# Substitutions in an antibody Fv directed at a VOC domain-containing protein

The target is a VOC domain-containing protein from Pseudomonadota.

Target sequence: MIEFKWDHLQLCSADAEATAAWFARCLNAEIVRRPGRVDLRIGSINLFITSLASAQTVRPHEEQRQGIDHFGVVVDDLDAAFEHLLRCDAEIVEPVKRVRPGVRACFVRSPGDILVEILERRPAEMTFT

Starting Fv, numbered sequentially along each chain: VH: QVQLQESGPGLVKPSETLSLTCTVSGFSKKRYDNHWVRQAPGKGLEWLGVIKYKGNTYYNTPFTSRLTISVDTSKNQFSLKLSSVTAADTAVYYCARSYSQAILHWGQGTLVTVSS VL: EIVLTQSPDFQSVTPKEKVTITCRASQSIFLNVHWYQQKPDQSPKLLIKHAKFLNSGIPSRFSGSGSGTDFTLTINSLEAEDAATYYCQQADDYVRTFGQGTKLEIK

The predicted pose of the binder on its target:
Amino acid sequence: MIEFKWDHLQLCSADAEATAAWFARCLNAEIVRRPGRVDLRIGSINLFITSLASAQTVRPHEEQRQGIDHFGVVVDDLDAAFEHLLRCDAEIVEPVKRVRPGVRACFVRSPGDILVEILERRPAEMTFT
Amino acid sequence: QVQLQESGPGLVKPSETLSLTCTVSGFSKKRYDNHWVRQAPGKGLEWLGVIKYKGNTYYNTPFTSRLTISVDTSKNQFSLKLSSVTAADTAVYYCARSYSQAILHWGQGTLVTVSS
Amino acid sequence: EIVLTQSPDFQSVTPKEKVTITCRASQSIFLNVHWYQQKPDQSPKLLIKHAKFLNSGIPSRFSGSGSGTDFTLTINSLEAEDAATYYCQQADDYVRTFGQGTKLEIK
């Protein structure tokens, strides 16, 4: 059986710093700033915020919106998970790709137009997430 | 039901810019990536590039300096511009749309001849 | 750059025969191969997606197999209408490539 595990939430905000500040103040989130992204930890949950201001010039008719951009789940075997998703006739938005050393991912679109990232993290590299 | 139709000049002079438009018609709730593919007479298919749903573009390596793909969502159109053309650019040009990574819809193709 | 090499380039076949076309990738591309059929003077048509999944409306005599670097398109009982050129395409990279094509003719 393929086991899917929670990994993170990704938000897109018109003002990533103001959104992060709200979470830090109101929900005691721990903030880690990165170029073009603000990462948060709320308890054991990772929350990543992408700023519209940090994005490249966006086409006027295809706009990012504030809110959750996608959510991510972790699997032990991404190749097996990808083949399972194909058997389910899931919409493959991005095929399996190496994101960074020790991390591979694909993206699927769930019913209701919700984007889901399916990740595989190698044990040796999970400590650097 | 989704239909794609290429339009543009069938004859282009060497060194000029080849410009084509793909008009999309028909209803679909699917999210597509938009491709251009060409086929020289008697030859195989050559993938030129894509503009993905969110606007990212990727071009086949030989064309990175000459090729521009763009979209006009208000007109349900996407476009190809290939600069500095030569006779080697003579081909049937197809616009196409992929869904779930596979190219599902193809236009009829339009022959573009590069000749002085 | 990912190069796809098809074999054979051309095959003359008899109706009812089983036909096998291969596609070899220059590096592992997992299942990220799609197969297209192009009949004379027509646009390509999607047959097989993700190496082995039949596209909707495609006859069951068509099948695909393979993973990694070696992929196969099979026509289990060739019909006259299957005379066409067949292409594999990789979508492992954002920059896609096609194989050179395999032309089938009816004898």

All structures and binding outcomes here are computed predictions, and none has been checked by experiment.

1. As a result of heavy Y32R, predicted affinity toward the target is gained. Neither the tyrosine nor the arginine at this CDR-H1 position holds a steady contact with the target, so the effect may be indirect. The pose shifts, and neighboring heavy R31 gains backbone-mediated hydrogen bonds with target R109 and D113, while light K52 and Y94 lose polar contacts with target E83 and E94. Heavy R32 enters the working design.

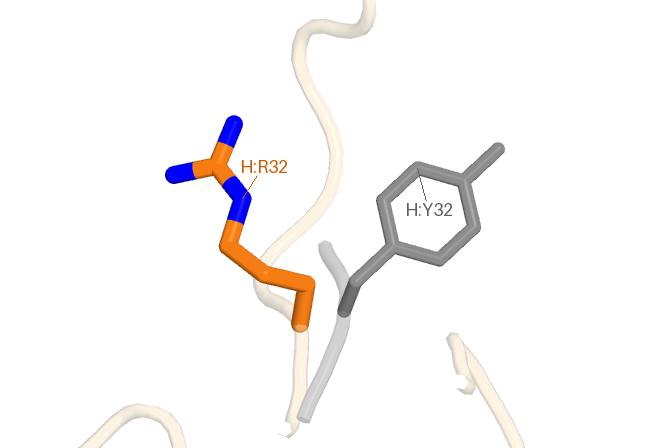
Heavy Y32R, with the old binder laid onto the new pose, the old side chain gray and the new one orange; target residues, blue in close-ups, are too distant to appear. The close-ups each come from a single predicted structure, whose polar contacts are dashed; some don't hold up in repeat predictions, and the text doesn't count them.

2. Light H50I: a far worse binder, as modelled. The histidine, in CDR-L2, rests against target L86 and I92. With isoleucine the complex cannot be placed reliably, so there are no new contacts to compare. A branched side chain may fit poorly where a flat ring lay. The working design keeps histidine.

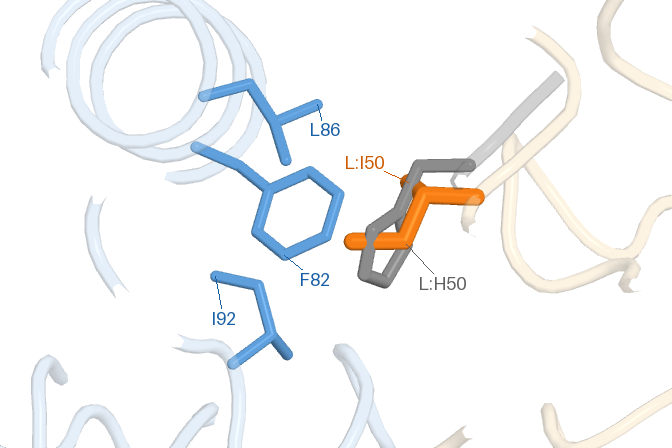
Light H50I with target F82, L86 and I92.

3. On this prediction, light F30M would make binding weaker. Methionine in CDR-L1 reaches the same target residues as phenylalanine, D79, F82 and V96, but the pose moves. A new salt bridge from heavy R32 to target E62 does not compensate. The rigid ring probably fills this patch better than a flexible chain, and it is retained.

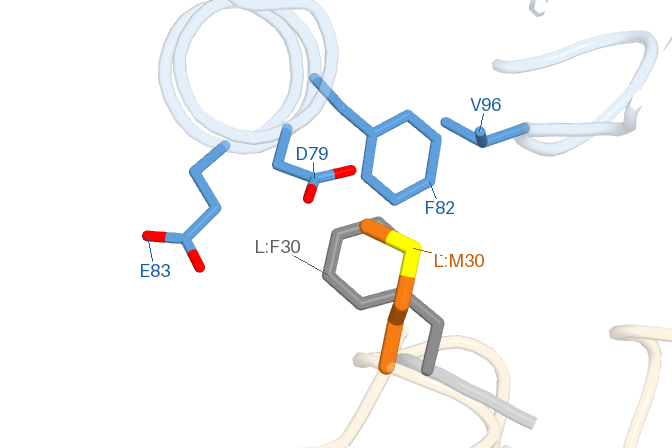
Light F30M with target D79, F82, E83 and V96.

4. As a result of heavy I51S, computed affinity is neither appreciably gained nor lost. This CDR-H2 position has no persistent contact with the target in either form, which may be why a change in both size and polarity matters so little. The substitution is not kept.

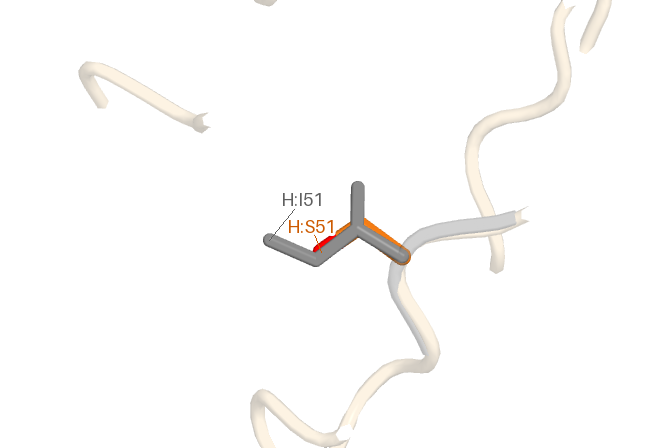
Heavy I51S, with the old binder laid onto the new pose and no target residue near enough to draw.

5. Heavy K30T: a better predicted binder. The CDR-H1 lysine forms a salt bridge with target E91 but also lies against positively charged target R109. Threonine gives up the bridge and still touches the arginine, suggesting that relief from repulsion outweighs the lost attraction. Elsewhere, light K52 regains its salt bridge with target E83, and heavy R31 trades its hydrogen bond to target D113 and contact with L115 for contact with H61. Heavy T30 joins the working design.

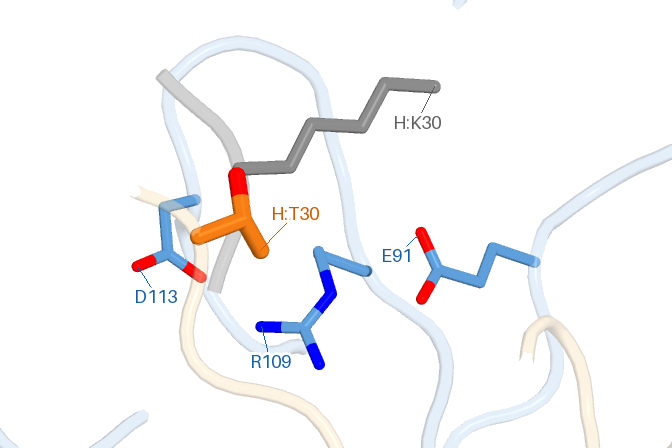
Heavy K30T with target E91, R109 and D113.

6. On this prediction, light A91S would leave binding essentially no different. Both alanine and serine in CDR-L3 only graze target P95, and the added hydroxyl finds no partner on the target. Heavy R31 loses its contact with target H61 at no evident cost. Alanine stays.

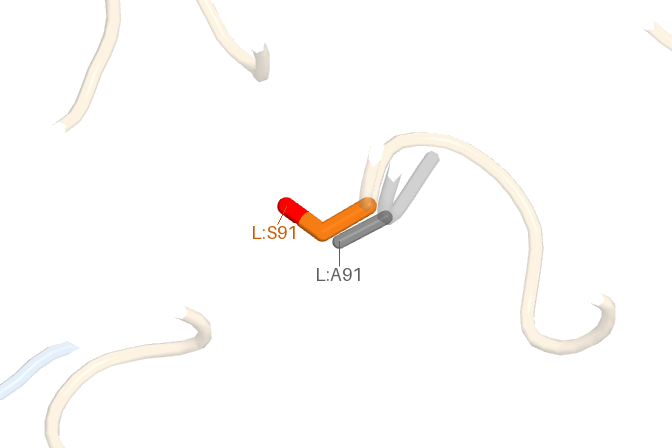
Light A91S, with no target residue near enough to draw.

7. As a result of light H50L, much predicted affinity is lost. In the working design the histidine lies against target F82, L86 and I92, whereas leucine reaches only I92. The pose shifts, and heavy T30 and R31 lose contacts with target R109. Although the patch is hydrophobic, matching its shape seems to matter more than adding hydrophobicity. Leucine is set aside.

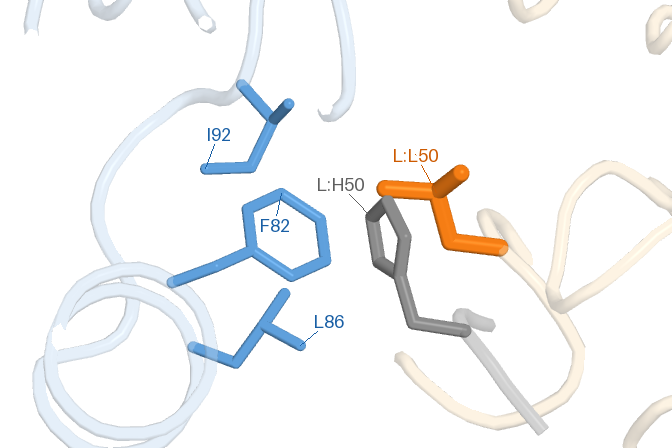
Light H50L with target F82, L86 and I92.

8. Heavy K54F/light L31F/light A91S: a worse binder in the prediction. In CDR-H2, heavy F54 gives up the lysine's salt bridge with target D69 and merely brushes target Q64 and E94. Light F31 in CDR-L1 meets target E83 as leucine does, and light S91 remains marginal to the interface. Since A91S alone changes little, the phenylalanines are the likelier cause, but their effects cannot be separated. None of the substitutions is kept.

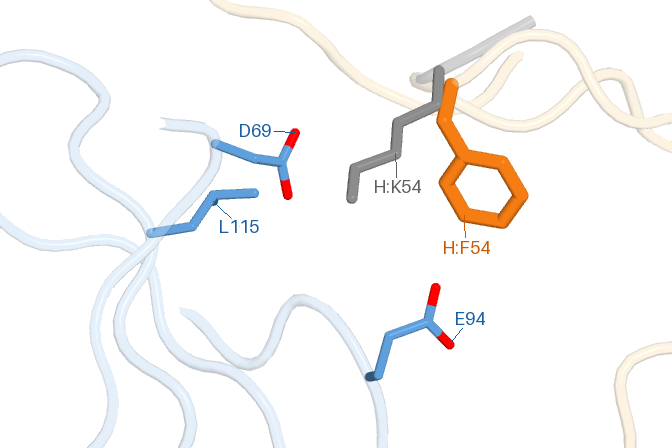
Heavy K54F with target D69, E94 and L115.

9. On this prediction, light H50R would make binding far weaker. No dependable arrangement of the complex emerges. A long, charged side chain is plausibly hard to accommodate where histidine meets the nonpolar target residues F82, L86 and I92. Taken with isoleucine and leucine, the result suggests a preference for the compact ring, which remains in the working design.

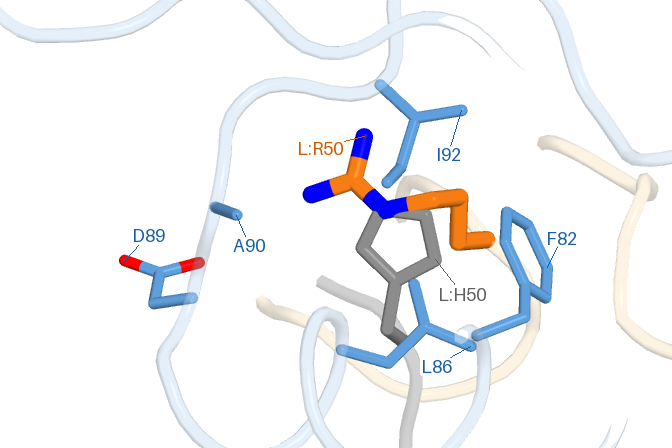
Light H50R with target F82, L86, D89, A90 and I92.

10. As a result of heavy K52A, modelled affinity stays about level. Shortening this CDR-H2 side chain removes its salt bridge with target E94, and the bridge from heavy K54 to target D69 also disappears. However, heavy Y53 and light Y94 now form hydrogen bonds with target E94, and these may make up the difference. The working design is unchanged.

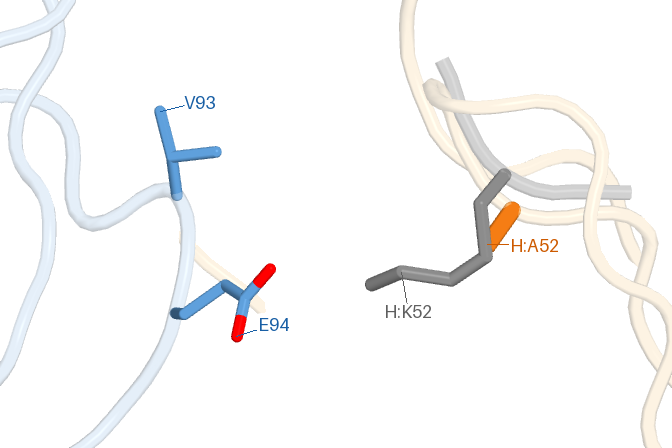
Heavy K52A with target V93 and E94.

11. Heavy Q101I/light F53Q/light D92Q: a far worse binder, as computed. In CDR-H3, heavy I101 lies along target I92 through P95 but lacks the glutamine's hydrogen bonds to the target backbone. In CDR-L2, light Q53 exchanges packing against target L86 and R87 for hydrogen bonds with D89 and A90. In CDR-L3, light Q92 loses the backbone hydrogen bond to target K97. The whole pose also moves, so no single substitution can be blamed, and the set is dropped.

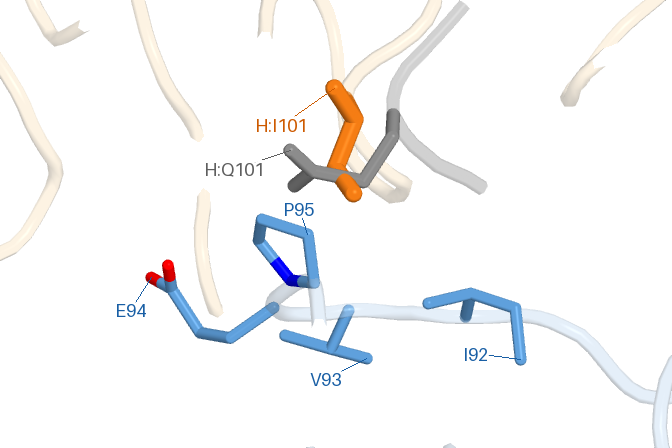
Heavy Q101I with target I92, V93, E94 and P95.

12. On this prediction, heavy T30W/heavy S100Y/light N32Y would make binding much weaker. In the working design, heavy T30 touches target R109, heavy S100 in CDR-H3 hydrogen-bonds to the backbone of target A90 and I92, and light N32 in CDR-L1 skims target F82 and P95. With large aromatic residues at these positions, the binder has no reliable placement. Crowding is a reasonable inference, although its source is not isolated. The smaller residues stay.

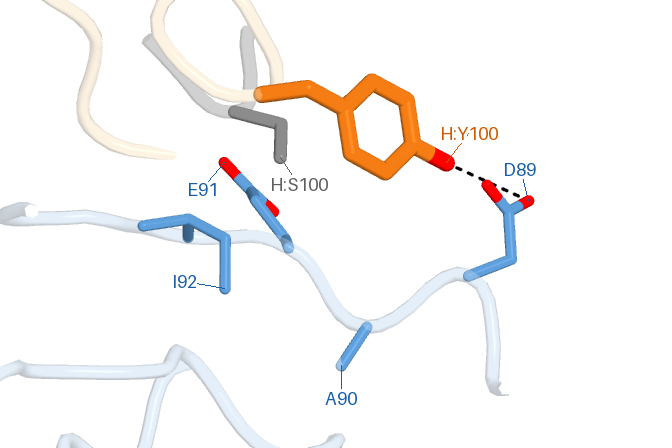
Heavy S100Y with target D89, A90, E91 and I92.

13. As a result of heavy T30E, little predicted affinity is gained or lost. Glutamate keeps the contact with target R109 and extends to target D113, but forms no salt bridge. This fits the idea that the earlier benefit here comes from removing lysine's positive charge, with little more to gain by reversing it. Threonine is retained.

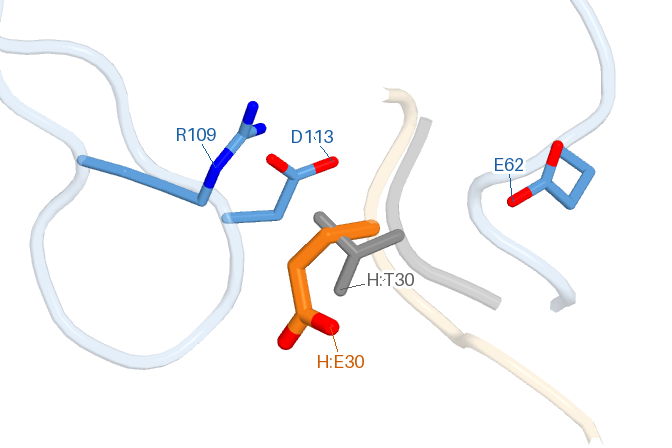
Heavy T30E with target E62, R109 and D113.

14. Heavy Y99W: no real change in expected binding. The CDR-H3 tyrosine leans on target E91. Tryptophan preserves that contact, adds a hydrogen bond to the same residue and reaches target D89. The contacts do not explain why these additions bring no benefit. The working design keeps tyrosine.

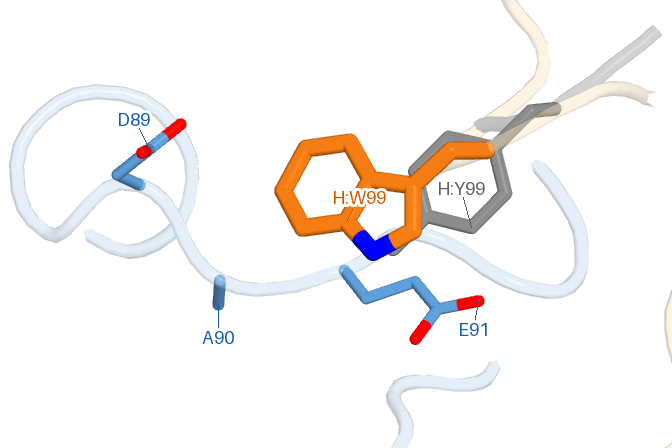
Heavy Y99W with target D89, A90 and E91.

15. On this prediction, light F30V would make binding weaker. Phenylalanine spans target D79, F82 and V96, whereas valine makes no lasting contact and appears too short to reach them. Methionine reaches them yet also fares worse, so both size and aromatic shape probably count. Phenylalanine stays.

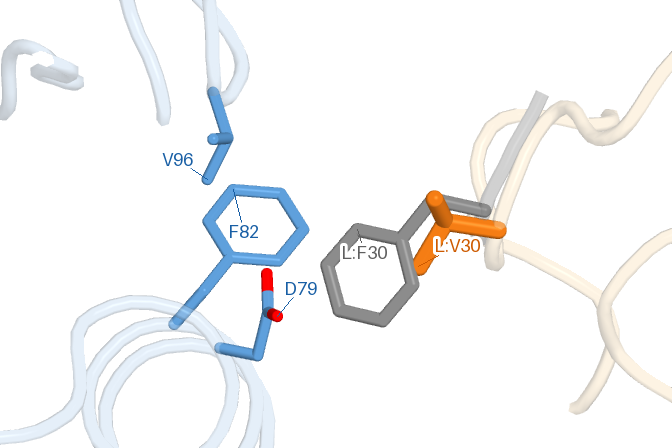
Light F30V with target D79, F82 and V96.

16. As a result of heavy K52R/heavy Y53F/light D92Q, predicted affinity is gained. Heavy R52 keeps the salt bridge with target E94 and adds a hydrogen bond to the backbone of target V93, as arginine's broad guanidinium group allows. Heavy F53 covers target V93 and L115 just as tyrosine does. Light Q92 retains its backbone hydrogen bond with target K97 and adds a bond to the backbone of target V96. Nearby, light Y94 gains a hydrogen bond to target E94, while heavy Q101 loses its backbone pairing with target I92. Credit belongs to the set, particularly as light D92Q also appears in the unfavorable trial 11. All three substitutions enter the working design.

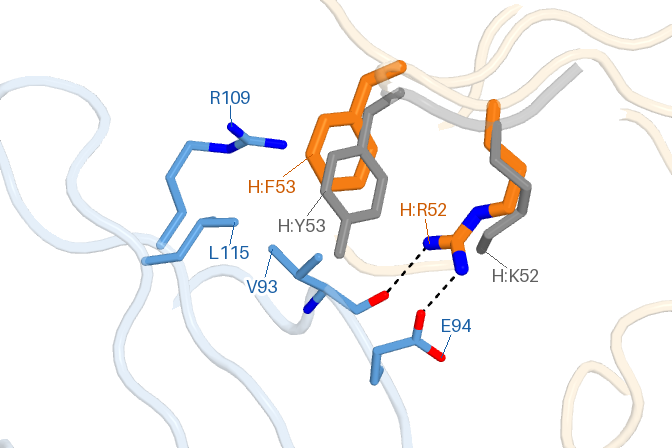
Heavy K52R/Y53F with target V93, E94, R109 and L115.

17. Heavy Q101L: little or no change in modelled binding. Leucine sits against target I92 and P95 as glutamine does. In this working design the glutamine no longer hydrogen-bonds to the target, which may explain why a nonpolar residue of similar size serves equally well. Target K97 meanwhile exchanges a hydrogen bond with light Q92 for one with light Y94. The substitution is not carried forward.

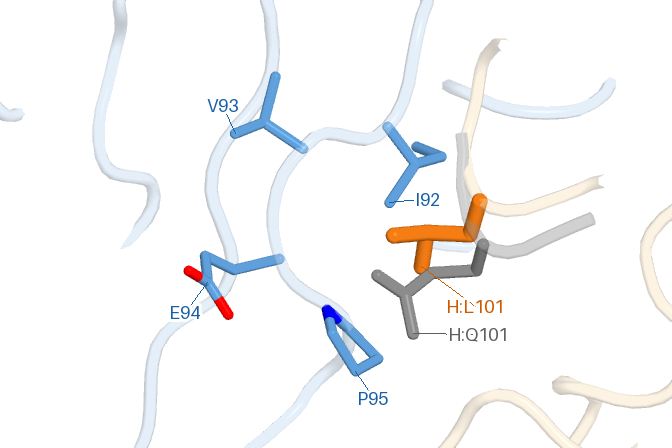
Heavy Q101L with target I92, V93, E94 and P95.

The best design overall is that of trial 16, which carries heavy K30T/Y32R/K52R/Y53F and light D92Q. It is predicted to bind far better than the starting Fv, and its interface is modelled with confidence.

Final sequence: VH: QVQLQESGPGLVKPSETLSLTCTVSGFSKTRRDNHWVRQAPGKGLEWLGVIRFKGNTYYNTPFTSRLTISVDTSKNQFSLKLSSVTAADTAVYYCARSYSQAILHWGQGTLVTVSS VL: EIVLTQSPDFQSVTPKEKVTITCRASQSIFLNVHWYQQKPDQSPKLLIKHAKFLNSGIPSRFSGSGSGTDFTLTINSLEAEDAATYYCQQAQDYVRTFGQGTKLEIK

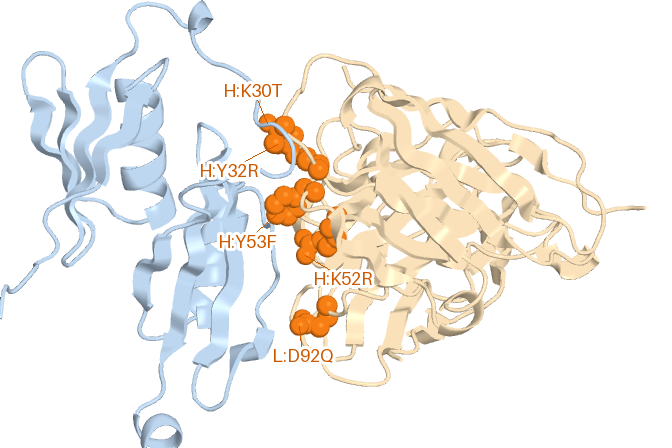
The final complex, with the target pale blue, the binder pale orange and side chains that differ from the start shown as orange spheres.

The predictions favor a binder that lays flat rings on the target's nonpolar patch. The clearest cases are light H50, against target F82, L86 and I92, and light F30, against target D79, F82 and V96. Light F53 covers neighboring target L86 and R87, although it is never varied alone.

Along target A90 to K97, they favor hydrogen bonds to the backbone, supplied by a small heavy S100 and by heavy R52 and light Q92, with heavy F53 packed alongside. The evidence for these comes from combined substitutions. Basic residues at heavy 32, 52 and 54 and light 49 and 52 pair with the target's acidic side chains, but heavy 30, beside target R109, does better with threonine or glutamate than with lysine. Heavy 99 accepts either tyrosine or tryptophan, and heavy 101 either glutamine or leucine.

The predictions argue against aliphatic residues or arginine at light 50, a shorter or more flexible side chain at light 30, a positive charge at heavy 30, and bulky aromatics introduced together at heavy 30, heavy 100 and light 32.